A nanobody against an S4 domain protein from an Acholeplasmataceae bacterium

The target was an RNA-binding S4 domain-containing protein, or possibly one domain of it, from an Acholeplasmataceae bacterium. The binding site consisted mostly of loops and combined a cluster of positive charges with acidic, hydrophobic and aromatic residues. Every structure and outcome described here was computed rather than measured.

Target sequence: MKTTINIDTAYIKLGQFLKYARITDDGAAAKRFLAENPVLVDGVPESRRGRKLYPGMEITVADGVYVIGKS

Starting binder, a nanobody of 126 residues: QVQLVESGGGLVQAGGSLRLSCAASGNIYDKDLVGWYRQTPGSQRELVATIIAAYLDSAGNTNYVDSVKGRFTISGDNAKNTVYLQMSSLKPEDTAVYYCNLDRVDADTDISTDYWGQGTQVTVSS

Co-folded model of the target and the binder:
């Protein structure tokens, strides 16, 4: 089951995404989360909070799949 | 520091095809995000296509703006440090300057850096 997370901006960074999707509480938690948990961006392992995510990209976190959408 | 140089633009009739190339002066890393953008006078630069560089040879897991889906294909050649945009079924509204982009994130600082080419003009006549 894919969850769509809509953004009003051109992109959202991975660290901001984790907070926005309520996977983490803040930016520092996002850094720790990425160090300890596998995350895929379009199927590629990603551990850097600064990765820009554009509409259409897929993020796999644990068993969940998220798609960045445009409002 | 990466330098990007686009080529392959030009004048083409509607319905025609062009292939744009983007040569990178240094290595493209597997986790880099590479893409093509386009811009018309008076407008902001528009994302056209992106791909995580690990997929350049296979053209897998690509992302396209809706207006070009089914007509444009992003790909690359890792041996040549080159990214391509194959454009088919061109329309006058595709007329723009096309820019190559490489978005690299520093693993230590988490800072992203965008590298841009100079742009190549594509003009589609009706």
């Amino acid at each position: 089951m894919k969850t769509t997370i809509n953004i009003d901006t051109a992109y959202i960074k991975l660290g901001q995404f984790l907070k926005y999707a309520r996977i983490t509480d803040d930016g520092a938690a996002a850094k720790r989360f990425l160090a300890e948990n596998p995350v895929l961006v379009d199927g590629v392992p990603e551990s850097r909070r600064g990765r820009k995510l554009y509409p259409g990209m897929e993020i796999t976190v644990a068993d969940g799949v998220y798609v960045i959408g445009k409002s | 520091q990466v330098q990007l140089v686009e080529s392959g633009g030009g004048l083409v009739q509607a319905g025609g095809s062009l292939r744009l190339s983007c040569a990178a002066s240094g290595n493209i890393y597997d986790k880099d995000l590479v893409g093509w953008y386009r811009q018309t006078p008076g407008s902001q630069r528009e994302l056209v296509a992106t791909i995580i560089a690990a997929y350049l040879d296979s053209a897998g897991n690509t992302n396209y703006v809706d207006s070009v889906k089914g007509r444009f294909t992003i790909s690359g050649d890792n041996a040549k440090n080159t990214v391509y945009l194959q454009m088919s079924s061109l329309k006058p509204e595709d007329t723009a300057v096309y820019y190559c982009n490489l978005d690299r994130v520093d693993a230590d600082t988490d800072i992203s850096t965008d590298y841009w080419g100079q742009g190549t003009q594509v003009t589609v006549s009706s």

Numbering runs sequentially along each chain and follows no antibody scheme. At the start, the binder's CDR3 loop faced target Arg48 through Lys52, CDR2 lay against target Asp42 and Val44, and CDR1 reached target Pro45, Arg48, Arg51 and Tyr54. Each mutant was made from, and compared with, the best design so far, called the incumbent. Mutations always refer to the binder.

Once Ile52Tyr was introduced in CDR2, the nanobody was predicted to bind far more tightly. Isoleucine had rested against target Val44. Tyrosine kept that contact, reached target Val41 and formed hydrogen bonds with target Glu46 and Arg51. A ring tipped with a hydroxyl probably suited this spot, where greasy and charged side chains sat together. Binder Leu33 also gained contact with target Met57, while binder Tyr55 lost its bond to the target Asp42 backbone. This mutant became the incumbent.

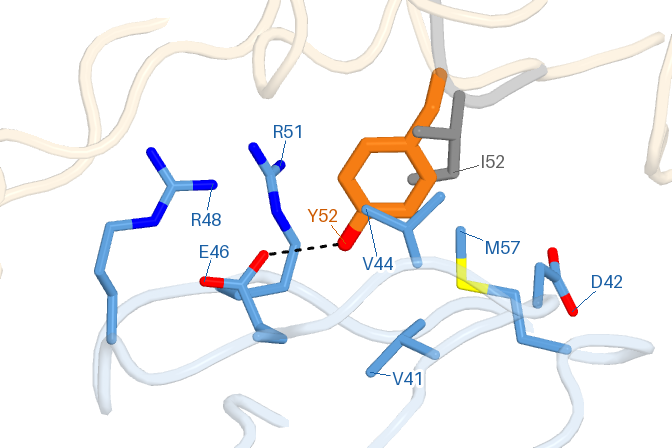
Ile52Tyr near target Val41, Val44, Glu46 and Arg51, with the old side chain in gray, the new one in orange and target residues in blue. In every panel, a dashed line is a polar contact in that particular model; the discussion ignores those that don't recur across predictions.

Ser112Ile, in CDR3, was a probable impairment, and a large one. Serine had only grazed target Lys13, Gly50 and Lys52, whereas isoleucine pressed against them, and binder Lys31 and Asp110 also gained contacts. The added contacts did not explain the loss, though a greasy branch may have been a poor neighbor for charged lysines. Serine stayed.

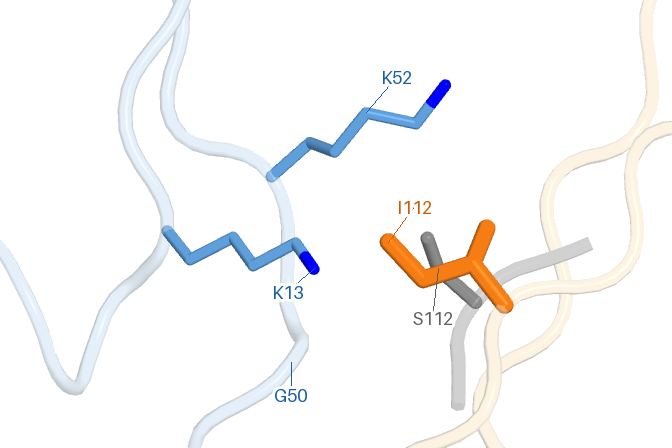
Ser112Ile beside target Lys13, Gly50 and Lys52.

For predicted binding, Tyr52Trp was strongly detrimental. The larger ring touched more of the target, including Arg51 and Met57, and hydrogen-bonded to Asp42, but it gave up tyrosine's bonds to target Glu46 and Arg51. Binder Lys31 and Asp110 also lost their bonds to the target backbone. Tryptophan's bulk may have shifted the surrounding interface, and tyrosine was retained.

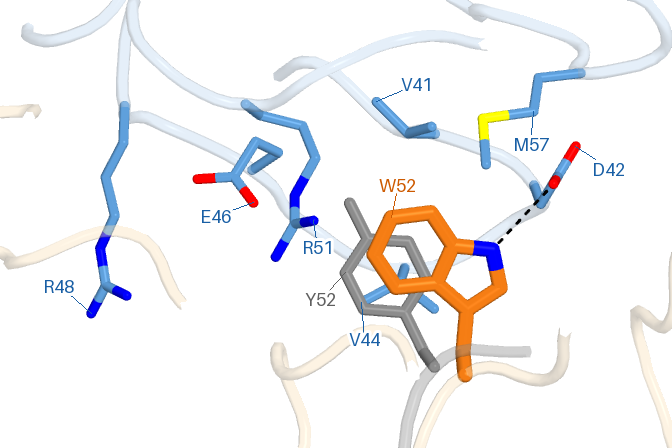
Tyr52Trp among target Val41, Asp42, Val44, Glu46, Arg51 and Met57.

Asp110Glu, in CDR3, was expected to leave binding about as it was. Like aspartate, glutamate lay against target Arg49, formed a salt bridge with it and hydrogen-bonded to its backbone. The long, flexible arginine could presumably meet an acid of either length. The incumbent kept aspartate.

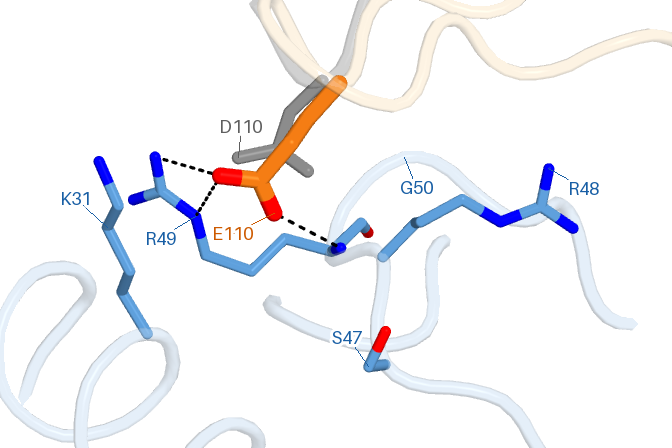
Asp110Glu near target Arg48, Arg49 and Gly50.

Assuming the binder acquired Tyr55Arg+Asp103Tyr, the modelled complex was far less stable. In CDR2, Tyr55 had leaned on target Val44 and bonded to the target Gly43 backbone. In CDR3, Asp103 had held target Arg51 through a salt bridge and a backbone hydrogen bond. The mutant could not be placed reliably on the target, so its contacts were unknown. Removing an acid and adding a base plausibly disfavored this positive site, but neither mutation could be blamed individually, and both were dropped.

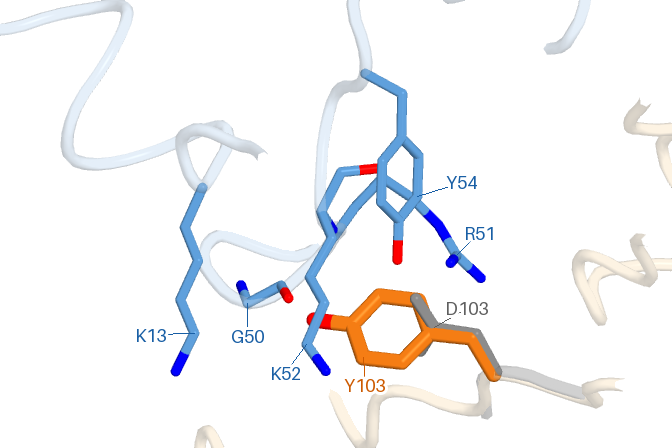
Asp103Tyr, laid onto the earlier design's pose, near target Arg51, Lys52 and Tyr54.

By the model's reckoning, Leu33Trp+Asp103Gln was a much weaker binder than the incumbent. Leu33, in CDR1, had nestled against target Tyr54 and Met57, where tryptophan may have been too large. Glutamine could offer target Arg51 hydrogen bonds but no opposite charge. No dependable binding arrangement emerged to distinguish these explanations, and the pair was discarded.

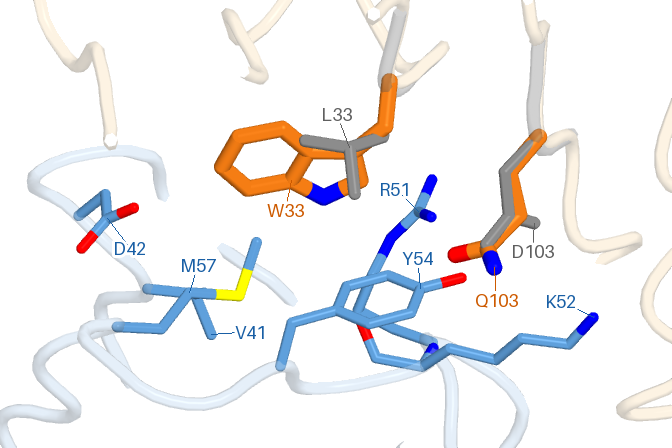
Leu33Trp+Asp103Gln, laid onto the earlier design's pose, near target Arg51, Tyr54 and Met57.

With Asp103Lys introduced alone, the binder was predicted to become far weaker. Its position on the target was uncertain, but the chemistry suggested a reason: a positive charge replaced the acid that had paired with target Arg51, turning attraction into likely repulsion. Aspartate remained.

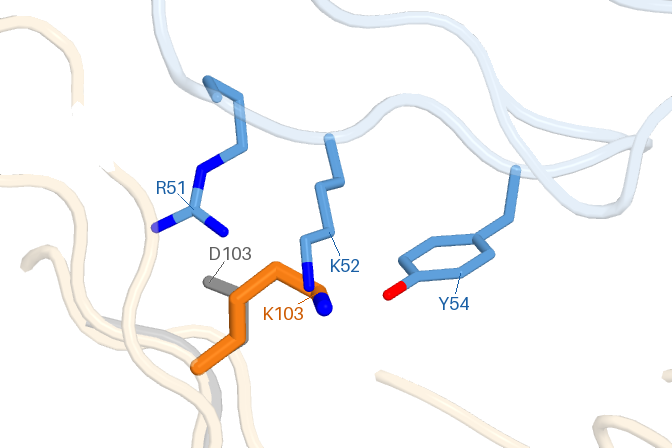
Asp103Lys, laid onto the earlier design's pose, near target Arg51, Lys52 and Tyr54.

Asp103Ser amounted to a probable severe impairment, and it too left the complex poorly defined. Serine is small and uncharged, so neither crowding nor repulsion was a likely cause. The simplest inference covering all the replacements at this position was that the salt bridge to target Arg51 itself mattered. The incumbent stood.

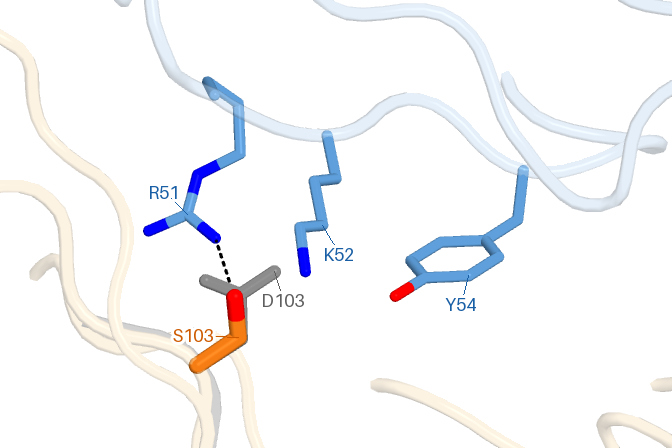
Asp103Ser near target Arg51, Lys52 and Tyr54.

For binding to the target, Asp114Trp was computed to be highly detrimental. This CDR3 aspartate had formed a salt bridge with target Lys52, and the mutant yielded no trustworthy complex. Lost charge pairing, added bulk or both could have been responsible. The mutation was not kept.

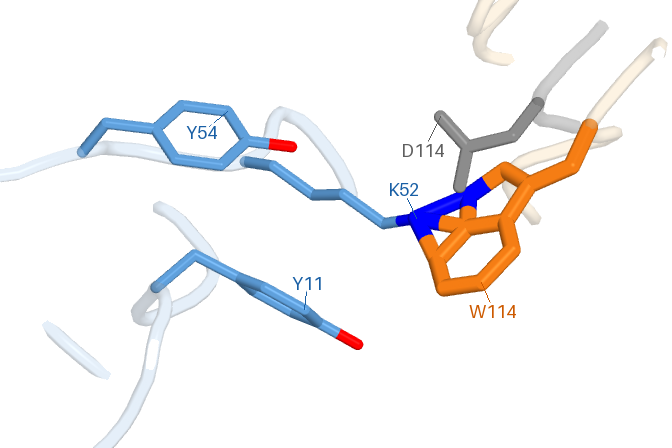
Asp114Trp near target Tyr11, Lys52 and Tyr54.

Val105Gln, also in CDR3, was expected to weaken binding greatly. Valine had fitted against target Arg48, Gly50 and Arg51, with its backbone hydrogen-bonded to Arg48. The model could not settle where the mutant bound. Arginine has a hydrocarbon stem beneath its charged tip, and a compact hydrophobe probably fitted those stems and the neighboring glycine better than a longer, polar side chain. Valine stayed.

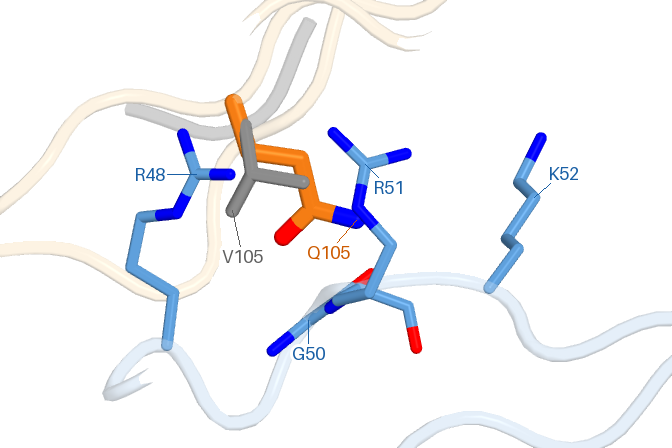
Val105Gln, laid onto the earlier design's pose, near target Arg48, Gly50 and Arg51.

If the binder acquired Leu33Ile+Tyr55Thr, the complex was predicted to be more stable. Residue 33 exchanged its contacts with target Tyr54 and Met57 for one with Arg51. Threonine made no lasting contact where tyrosine had met target Gly43 and Val44. Binder Asn61 moved from resting on target Asp42 to Val44, while binder Tyr37 and Asp110 lost hydrogen bonds to target Tyr54 and Arg49, respectively. These changes did not readily explain the gain, and neither mutation could take individual credit. Both were carried into the new incumbent.

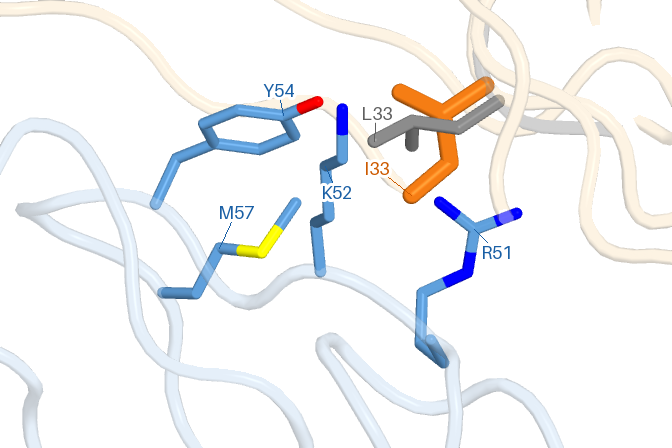
Leu33Ile near target Arg51, Lys52, Tyr54 and Met57.

The model rated Tyr52Phe+Asp114Trp a far weaker binder than this incumbent and found no convincing placement for it. Phenylalanine lacked the hydroxyl with which Tyr52 had bonded to target Glu46, and tryptophan removed the acid facing target Lys52. Because Asp114Trp had already been damaging alone, the result could not establish the hydroxyl's worth. Neither mutation was adopted.

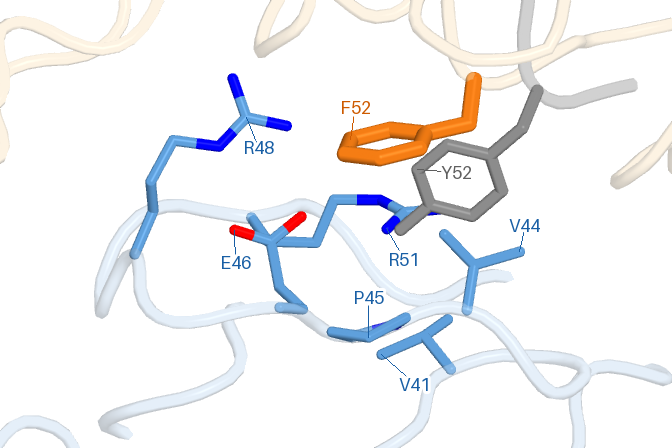
Tyr52Phe near target Val41, Val44, Glu46 and Arg51.

Once Ile33Trp+Asp103Asn was introduced, predicted binding became much weaker, with no reliable complex to inspect. Ile33 had touched target Arg51, and Asp103 had paired with that arginine while now also hydrogen-bonding to target Tyr54. Asparagine preserves aspartate's shape without its charge, so the outcome was consistent with a need for the acid, although tryptophan could also have contributed. The incumbent was unchanged.

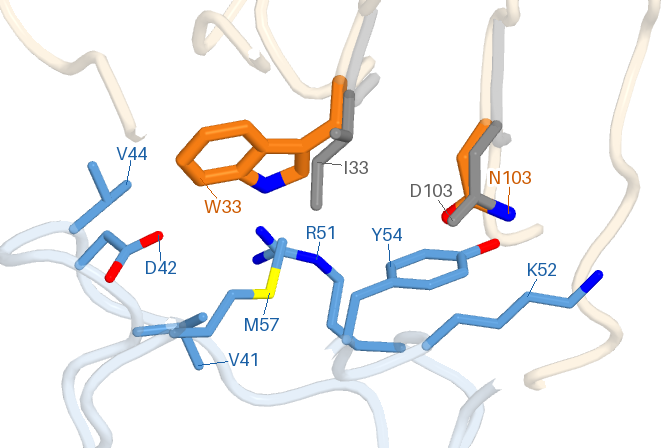
Ile33Trp+Asp103Asn near target Arg51, Tyr54 and Met57.

Ser112Asn was a probable wash. In this incumbent, serine already touched target Lys52. Asparagine kept that contact and added hydrogen bonds to Lys52 and the target Gly50 backbone. Those bonds may merely have replaced bonds to water. Together with the isoleucine result, this suggested that the position tolerated small polar residues better than greasy ones. Serine was retained.

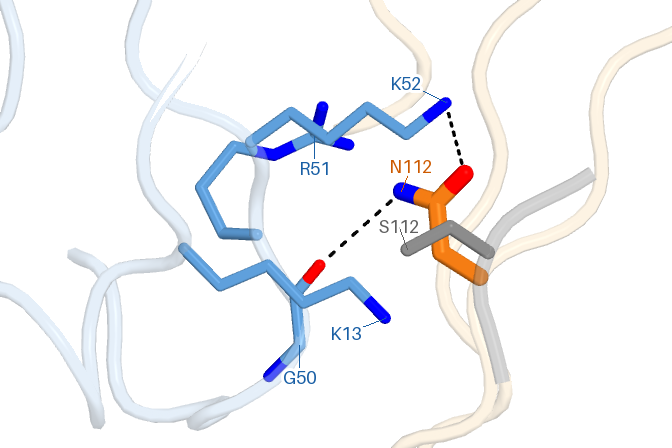
Ser112Asn beside target Lys13, Gly50 and Lys52.

For predicted binding, Thr55His was beneficial. Where threonine had made no persistent contact, histidine lay against target Val44 and hydrogen-bonded to the target Asp42 backbone, much as the starting tyrosine had. Its compact polar ring seemed suited to both jobs. Binder Ile33 gained contacts with target Tyr54 and Met57, and binder Thr50 with Tyr54. Meanwhile, binder Asn61 left target Val44, and binder Asn63 lost a bond to the target Pro55 backbone. This mutant became the incumbent.

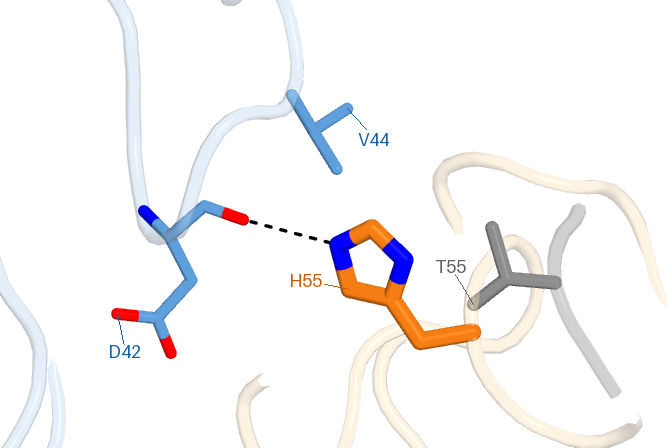
Thr55His beside target Asp42 and Val44.

Ile33Gly+Asp114Asn was expected to weaken binding sharply. Isoleucine had contacted target Arg51, Tyr54 and Met57, but glycine only brushed Arg51. Asparagine lost the salt bridge and scarcely reached target Lys52. Binder Lys31 also lost contacts with target Arg48 and Arg51, while binder Tyr37 and Tyr52 gained hydrogen bonds to target Tyr54 and Arg51, respectively. Lost hydrophobic contact and lost charge pairing were both plausible causes, and the pair was dropped.

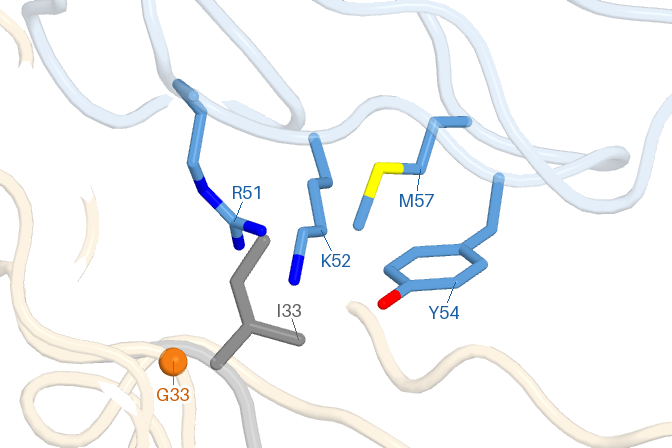
Ile33Gly near target Arg51, Tyr54 and Met57.

The best design overall differed from the start by Leu33Ile+Ile52Tyr+Tyr55His. It was predicted to bind far better than the starting nanobody, with a confidently modelled interface.

Final sequence: QVQLVESGGGLVQAGGSLRLSCAASGNIYDKDIVGWYRQTPGSQRELVATIYAAHLDSAGNTNYVDSVKGRFTISGDNAKNTVYLQMSSLKPEDTAVYYCNLDRVDADTDISTDYWGQGTQVTVSS

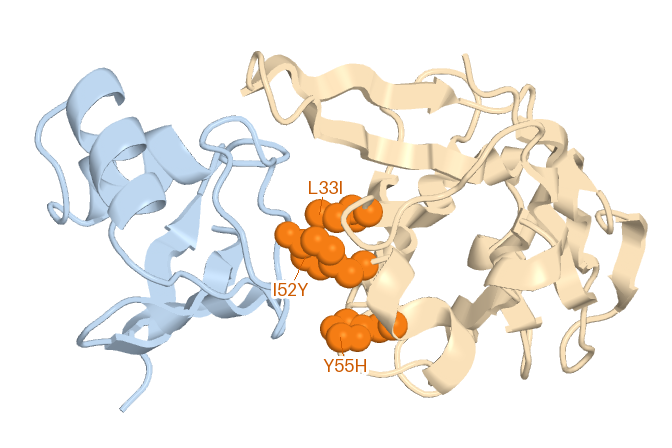
The whole final complex, with the target in pale blue, the binder in pale orange and the side chains that differ from the start as orange spheres.

The predictions favored a binder that met the target's positive charges with acids: Asp103 for target Arg51, Asp114 for target Lys52, and either aspartate or glutamate at 110 for target Arg49. They also favored compact valine at 105, against target Arg48, Gly50 and Arg51. In CDR2, tyrosine at 52 covered target Val41 and Val44 while bonding to Glu46, and histidine at 55 bridged target Asp42 and Val44. A medium-sized hydrophobe at 33 suited target Arg51, Tyr54 and Met57, although that position was only changed alongside others. Binder Lys31 and the framework residues Asn61 and Asn63 supplied further hydrogen bonds but were never mutated.

The changes to avoid, by these predictions, were removing the acid at 103 or 114, putting tryptophan at 52 or glutamine at 105, and replacing the small polar residue at 112 with a greasy one. Matching charge and size appeared to matter more than simply touching more of the target.